# A nanobody on an acidic face of 6-phosphogluconolactonase

The binder covers a patch of helix and loop on 6-phosphogluconolactonase from Kocuria. The patch is rich in aspartate and glutamate, with a tryptophan and several small nonpolar side chains among them. The binder is a 118-residue nanobody that meets this surface mainly through its CDR2 and CDR3 loops, with some help from the framework. Every structure and binding outcome here is computed, not measured.

Target sequence: MRAHDRPVPRLVPHADDDRLAEDTARRILEVLERAQDERGEATIALTGGGMGTRVIREVATHPDAQLVDWSRVNVWWSDERFLPGTDPERNGVQAADAWNESLALTWDRVHPVAGADEIDTVDAAAADYRDELAAAAAAEDSLTGLPYVDLALLSLGPDTHVASLFPGRQDVLRHDEPVFAVTDSPKPPPERVTMSLATINSADRVWLLVSGAAKADALAHIRRGTSPVAAPGSAVRGMHETLWLVTEDALPGVPQDPAEDIG

Starting nanobody: QVKLEESGGGLVQAGGSLRLSCAASGSLDSIGIMGWFRQAPGKEREFVADIKLKNDKTYYADSVKGRFTIYRDNYKNTVYLQMNSLKPEDTAVYYCNARDPAGRDQYWGQGTQVTVSS

Here is the predicted structure of the unmutated complex.
């Protein structure tokens, strides 16, 4: 399905980080429960970052978490830092810390990126993750070479990056591989494994977290609908839903005066 | 919880071979990765090899590639490390390790000494 056939992003404002995290967690649980009602399982691609990790914690502690069969939830990462497998800066480690054994996930359905102690190069780690995606796709008889993903959850960087797709780089447009290595990242650590835009956009739903006033310029930038290379966050689109889940202090033209809030 | 029992360590001449075993017992539902680390005197513990239980995919530290092989017994909760072409630099205490798939929860064995004489 092409980008013009996809729903335009819908902006969902929240008064602060607490309400953003709580609402996002509730929405995640609804998506996962519905997916399991329809298909007997659910698949989510996670991200890192402060709010991305906090949302996982809110899911894990939410009363409605018990309505999801976590043994039938598949977990992927949209990007990962190429660091040793137990490094606290890894998105996977931070996610596991956040759910803190509160979710009954099973080992055959959680898909971490190989760590730098396990594999020699970031390119090899990307290839390894591509092989894992392909195996999951084959197990569900996918014709696209990708597993079905109900939700890809992303965080918007202050430079508009998503996953490890950084502005000003031609690899933002790369579509020859569903997952690839990034080197010389402007944000440490320099080596990352990332899903391509095409892989992210193959998800049924794509949600973009935009937390805090520091993201206001980035949010304004992606709202202008610029090129993917100039603003990678502007290019994310789910097959059937794209949400921008934002705090009010990140909205362009949202003053410190609440009377101008159009929420 | 998870208990890990290593065996198979010992003294061997350079160029020789040993096979380490690690038997896991207890609450194994969340364990998705089993493997080996080693620690030589005065050094930090370092990764040697692991195996992903969902698909038997194996990973090796660069220093042991081509010489060590990790595999498991499909009928037991046991992981093996076949160590060939051993060098004096391989001398260390070898620890079995088990982890959840994301790598957060870790369990360790007591360790087994491997000594490679020149």
């Amino acid at each position: 399905m092409r980008a013009h056939d996809r729903p335009v992003p819908r902006l969902v404002p929240h008064a602060d980080d607490d309400r953003l995290a709580e609402d996002t967690a509730r929405r995640i649980l609804e998506v996962l429960e519905r997916a399991q009602d329809e298909r007997g399982e659910a698949t989510i691609a996670l991200t890192g970052g402060g709010m991305g990790t906090r949302v996982i914690r809110e899911v894990a502690t939410h009363p409605d978490a018990q309505l999801v069969d976590w043994s039938r939830v598949n977990v992927w990462w949209s990007d990962e830092r190429f660091l040793p497998g137990t490094d606290p800066e890894r998105n996977g480690v931070q996610a596991a810390d956040a759910w803190n054994e509160s979710l009954a996930l099973t080992w055959d359905r959680v898909h971490p990126v190989a760590g730098a102690d396990e594999i020699d190069t970031v390119d090899a780690a990307a290839a390894d993750y591509r092989d894992e995606l392909a195996a999951a796709a084959a197990a569900e008889d996918s014709l696209t070479g990708l597993p079905y993903v109900d939700l890809a959850l992303l965080s918007l960087g202050p430079d508009t990056h998503v996953a490890s797709l950084f502005p000003g780089r031609q690899d933002v447009l790369r579509h020859d591989e569903p997952v690839f290595a990034v080197t010389d990242s402007p944000k440490p650590p320099p080596e990352r494994v990332t899903m391509s835009l095409a892989t992210i956009n193959s998800a049924d739903r794509v949600w973009l977290l935009v937390s805090g006033a520091a993201k206001a310029d980035a949010l304004a930038h992606i709202r202008r609908g610029t090129s993917p290379v100039a603003a990678p966050g502007s290019a994310v689109r789910g097959m059937h839903e794209t949400l921008w889940l934002v705090t009010e202090d990140a909205l362009p033209g949202v003053p410190q005066d609440p009377a101008e809030d159009i929420g | 919880q998870v208990k890990l029992e290593e065996s198979g360590g010992g003294l061997v001449q350079a160029g020789g071979s040993l096979r380490l075993s690690c038997a896991a017992s207890g609450s194994l539902d969340s364990i998705g990765i089993m493997g080996w680390f080693r620690q030589a005197p005065g050094k930090e513990r370092e990764f040697v090899a692991d195996i992903k239980l969902k698909n038997d995919k194996t990973y090796y530290a660069d220093s042991v590639k081509g010489r060590f092989t990790i595999y498991r017994d499909n009928y037991k909760n046991t992981v093996y490390l076949q160590m060939n072409s051993l060098k004096p630099e391989d001398t260390a205490v070898y620890y079995c390790n088990a982890r959840d798939p994301a790598g957060r929860d870790q369990y360790w064995g007591q360790g087994t000494q491997v000594t490679v004489s020149s």

Numbering runs sequentially along each chain and follows no antibody scheme. Each round makes a mutation in the incumbent, the best design so far, and is judged against it.

## The flanks of the site

Round 1. Is binding predicted to be tighter or looser after Y59N?

Result: Much looser. In the incumbent, Tyr59 of CDR2 lies against the target's Ala114, Glu118 and Asp128, and hydrogen-bonds to Asp128. The asparagine variant yields no reliable model of the complex, so its contacts cannot be read. Asparagine can also form hydrogen bonds, but it probably lacks the reach and broad face that let tyrosine span these residues. Tyr59 stays.

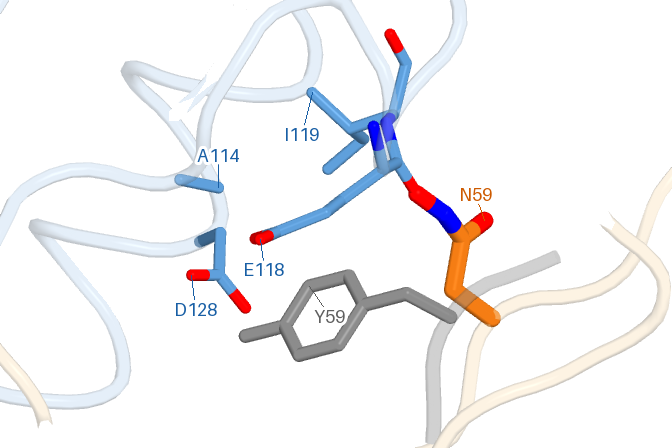
Y59N near target Ala114, Glu118 and Asp128, with the old side chain gray, the new one orange and target residues blue. In every panel, a dashed line is a polar contact in that particular model; some don't hold up in repeat predictions, and the text doesn't count them.

Round 2. Up, down or flat: where does predicted binding go after G32L?

Result: Sharply down. Gly32 of CDR1 only grazes the target's Trp107, and with leucine there the binder finds no dependable placement. A bulky side chain may not fit, or the loop may need a backbone shape that glycine allows. The starting design remains the incumbent.

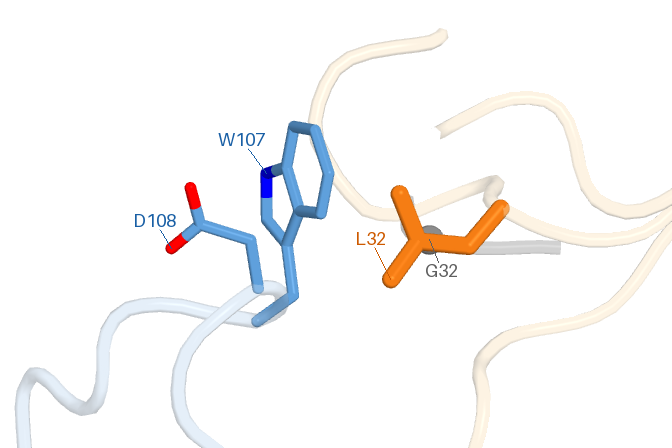
G32L beside target Trp107 and Asp108.

## CDR3 against the helix

Round 3. Is R104A predicted to be affinity-enhancing, affinity-reducing or affinity-neutral?

Result: Affinity-enhancing, by a large margin. Arg104 looks well employed: it forms salt bridges with the target's Asp97 and Glu101, hydrogen-bonds to Asn100, and rests on Ala96, Asp97 and Asn100. Alanine gives up the polar links and sits against Val93, Ala96 and Asp97. The binder's Asp105 now lies near the like charge of target Asp97.

A plausible reading is that a methyl group lets the loop settle snugly on the helix, which is worth more than exposed salt bridges that compete with water. R104A is carried forward.

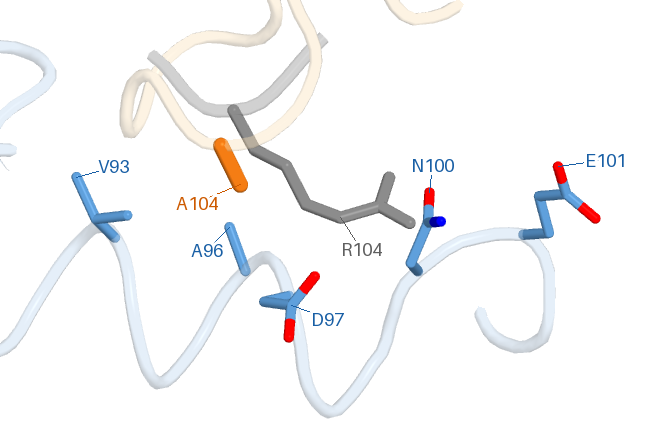
R104A with target Val93, Ala96, Asp97, Asn100 and Glu101.

Round 4. Does the D105K variant outperform the incumbent in predicted binding?

Result: Yes, it outperforms. Asp105 of CDR3 holds a negative charge close to the target's Asp97, whereas lysine forms a salt bridge with target Glu101. The reversal replaces a repulsion with an attraction, and either could account for the gain. D105K joins the incumbent.

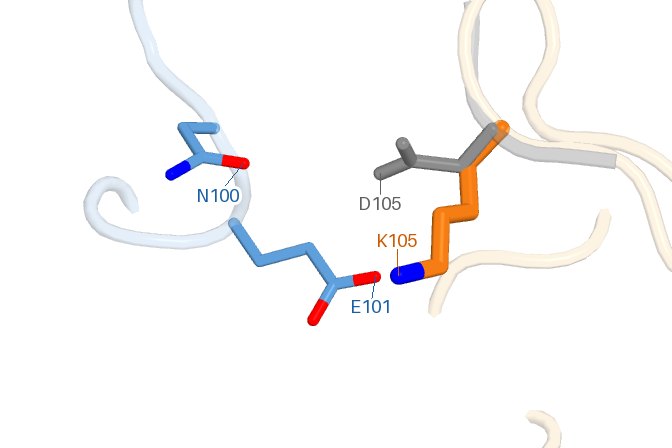
D105K near target Asn100 and Glu101.

Round 5. Is the A102H variant expected to be a weaker or stronger partner for the target?

Result: Far weaker, it appears. Ala102 of CDR3 nestles against the target's Gly92, a residue with no side chain, which permits a very close approach. The histidine variant has no trustworthy bound structure. The likely trouble is an imidazole ring in a space suited to a methyl group, and Ala102 is retained.

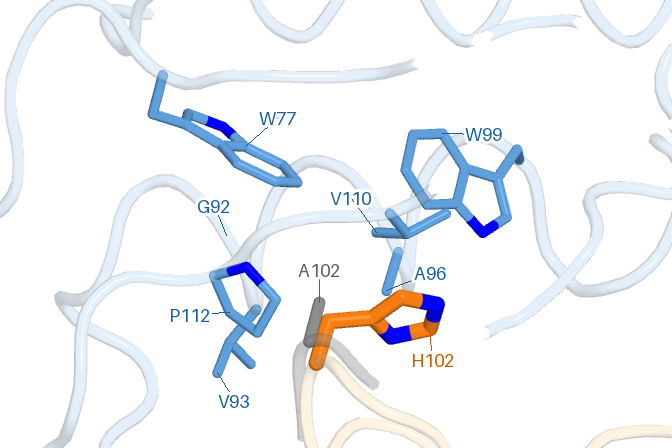
A102H among target Trp77, Gly92, Val93, Ala96 and Trp99.

## CDR2 from Trp107 to Glu118

Round 6. What is the predicted verdict on L53R?

Result: Favourable, with improved binding. Leu53 leans on the target's Trp107, and arginine does the same, so the contacts alone do not explain the gain. Arginine's flat guanidinium group can pair well with an aromatic ring, and added positive charge should suit an acidic surface, but both explanations are inferences. L53R is kept.

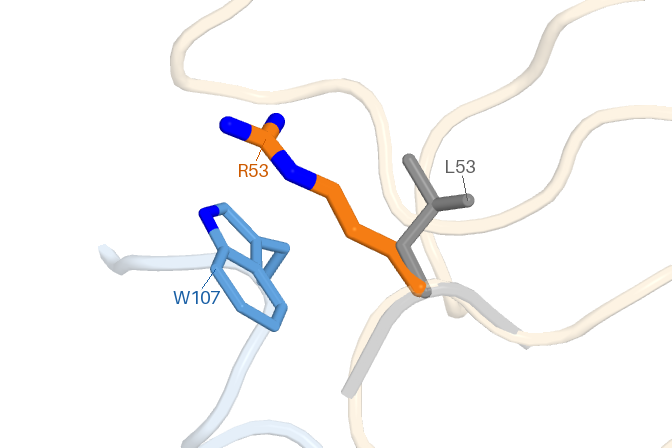
L53R beside target Trp107.

Round 7. Tighter or looser in the prediction after K52R?

Result: Tighter. Lys52 forms a salt bridge with the target's Glu118, and Arg52 preserves it. With charge and partner unchanged, the difference may be geometric, since guanidinium can engage both oxygens of a carboxylate at once. The incumbent now carries R104A+D105K+L53R+K52R.

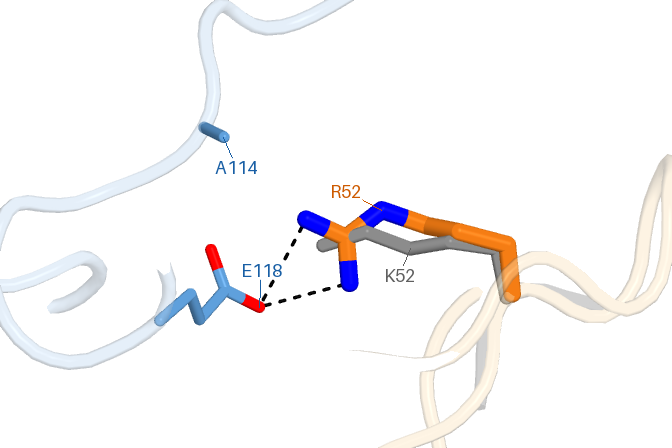
K52R with target Ala114 and Glu118.

Round 8. Does D50G send computed binding up or down, or leave it flat?

Result: Down, steeply. Asp50 touches the target's Glu118 despite their like charges, and glycine has no lasting contact with the target. The effects spread further: the binder's Phe47 comes off Glu118, and its Tyr59 loses both the contact with Ala114 and the hydrogen bond to Asp128. New contacts from the binder's Lys105 and Tyr107 to target Glu101 do not compensate.

Asp50 may help hold its neighbours in position, or glycine may simply leave the strand too flexible. Removing an apparent repulsion can cost the packing around it. Asp50 stays.

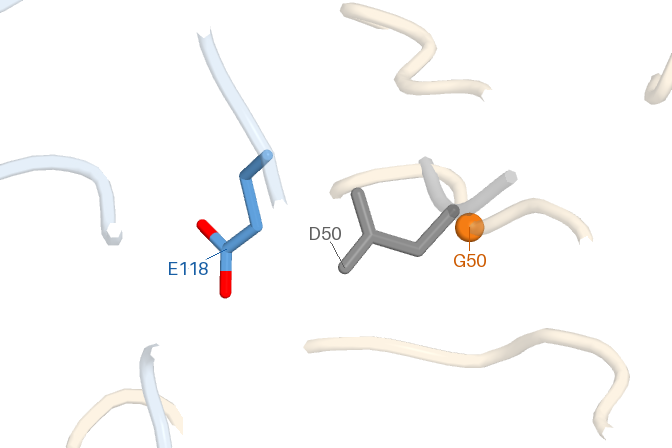
D50G next to target Glu118.

Round 9. On the present incumbent, does the prediction class Y59N as affinity-enhancing, affinity-reducing or affinity-neutral?

Result: Strongly affinity-reducing. This time there is a structure to inspect. Asn59 still touches the target's Glu118, but it loses tyrosine's contacts with Ala114 and Asp128, including the hydrogen bond. Elsewhere, the binder's Asp29 gains a backbone-to-backbone hydrogen bond with target Trp107, and its Lys105 settles against target Glu101, without making up the loss. The agreement with round 1 supports the idea that this position needs tyrosine's size and reach. The mutation is dropped.

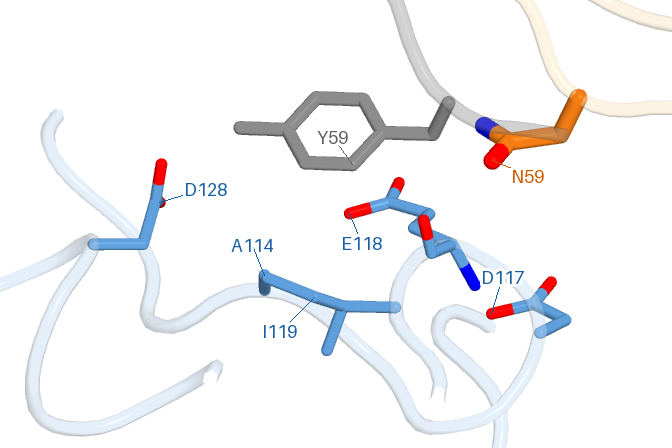
Y59N with target Ala114, Asp117, Glu118 and Asp128.

## Around CDR3 and CDR1

Round 10. Is the D100K variant predicted to bind better than the incumbent?

Result: No, it underperforms. Asp100 of CDR3 only brushes the target's Ala96, and lysine just reaches target Glu101 without forming a salt bridge. Meanwhile the binder's Ala104 loses its hold on Val93, Ala96 and Asp97, although its Ala102 gains a contact with Trp77. Asp100 seems to support the loop shape that seats Ala104, so an acidic target does not reward every charge reversal. The incumbent is unchanged.

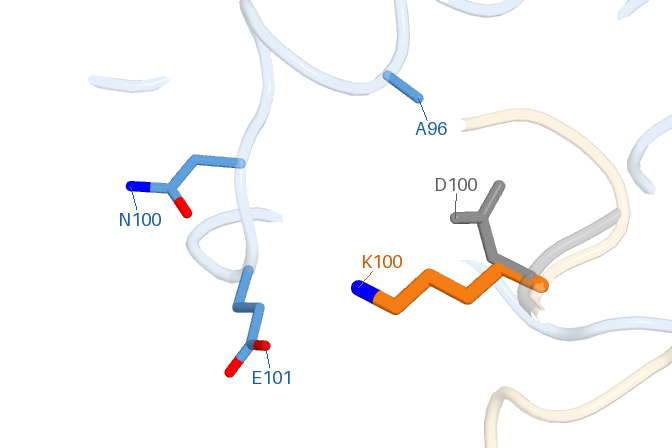
D100K near target Ala96, Asn100 and Glu101.

Round 11. Does S30E make a weaker or stronger partner in the model?

Result: Apparently neither. At this CDR1 position, neither serine nor glutamate keeps up a contact with the target. The added negative charge is presumably too far from the acidic surface to matter. Ser30 is retained.

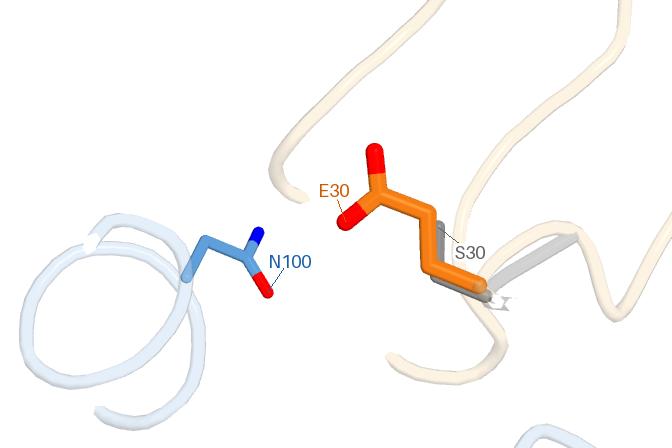
S30E with target Asn100.

Round 12. What verdict does the computation give on L28I?

Result: Neutral, with binding about the same. Leu28, also in CDR1, has no persistent contact with the target, and neither does isoleucine. Moving a branch point in a side chain outside the interface would be expected to do little. Leu28 stays.

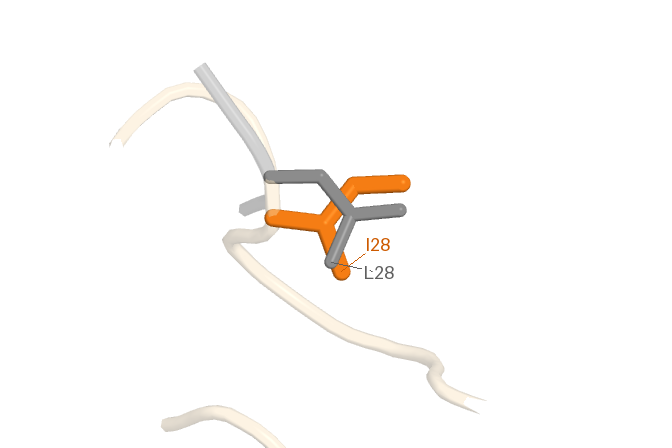
L28I, with no target residue close enough to be drawn.

Round 13. Is modelled binding tighter or looser after R99L?

Result: Looser by a wide margin. Arg99 of CDR3 forms a salt bridge with the target's Glu118, the same residue that the binder's Arg52 engages. Leucine abandons that link and touches target Thr86 instead. Unlike the salt bridges given up in round 3, this one appears hard to replace, perhaps because it helps offset the crowding of Glu118 against the binder's Asp50. Arg99 is retained.

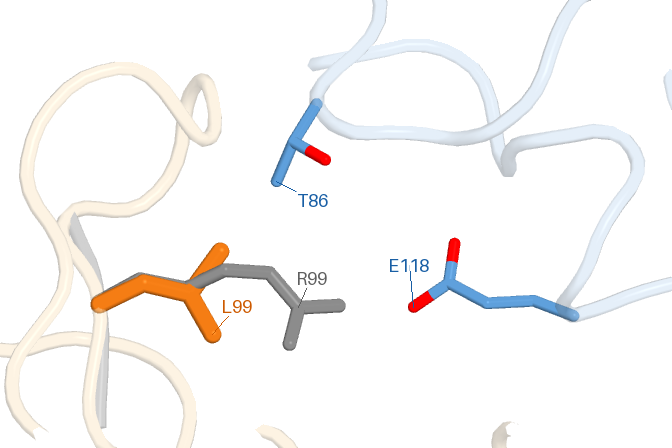
R99L with target Thr86 and Glu118.

Round 14. Up, down or flat for predicted binding after G103K?

Result: Well down. Gly103 of CDR3 lightly touches the target's Gly85, Thr86 and Val93. Lysine lies elsewhere, against target Glu101, and hydrogen-bonds to the backbone of target Leu105.

The binder has shifted. Its Ala102 leaves Gly92 for the target's Trp99 and Leu105, and its Asp29 gains a backbone hydrogen bond to Trp107. Both its Lys54 and its Pro101 lose their links to target Val110. The original pose probably has no room for a long side chain here, and the new contacts seem a poor substitute. Gly103 stays.

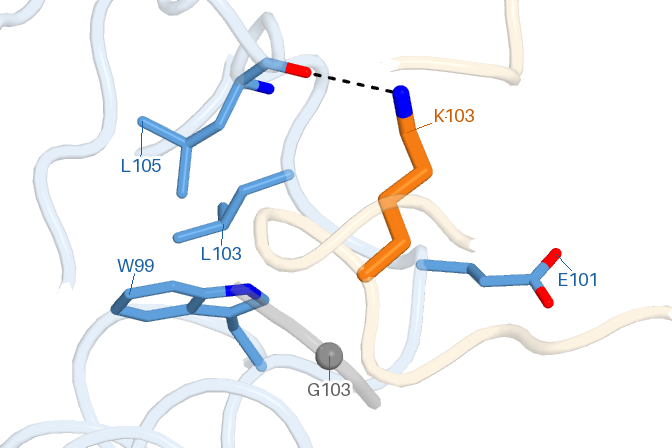
G103K, with the old binder laid onto the new pose, near target Trp99, Glu101, Leu103 and Leu105.

## The whole interface

The best design is the incumbent from round 7, K52R+L53R+R104A+D105K. It is predicted to bind far better than the starting nanobody, and its interface is modelled with confidence.

Final nanobody: QVKLEESGGGLVQAGGSLRLSCAASGSLDSIGIMGWFRQAPGKEREFVADIRRKNDKTYYADSVKGRFTIYRDNYKNTVYLQMNSLKPEDTAVYYCNARDPAGAKQYWGQGTQVTVSS

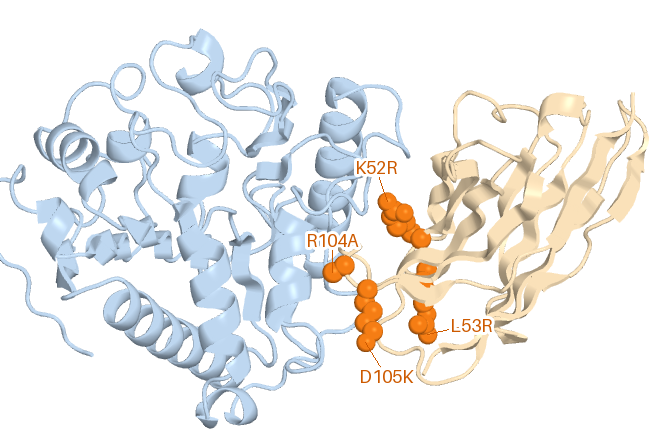
The final complex, with the target pale blue, the binder pale orange and side chains that differ from the start as orange spheres.

The predictions favour positive charge at particular places. Target Glu118 is best served by arginine at binder positions 52 and 99, and target Trp107 by arginine over leucine at 53. Lysine is preferred to aspartate at 105, although its salt bridge with Glu101 is absent from the final model, so relief of repulsion may matter more.

Tyr59 supplies a broad ring and a hydrogen bond to target Asp128. The binder's Lys54, Lys57 and Lys65 pair with Glu132, Asp128 and Asp120 respectively, while its Phe47 and Pro101 add packing, though none of these five is tested by mutation.

Against the target helix from Gly92 to Asp97, the predictions favour a compact CDR3, with Ala102, Gly103 and Ala104. They disfavour bulk at binder positions 32, 102 and 103, and also the replacements tried for Asp50 and Asp100, which appear to support neighbouring contacts. The changes tried at 28 and 30 make little difference. Overall, the modelled surface wants well-placed basic side chains around a small, close-fitting loop.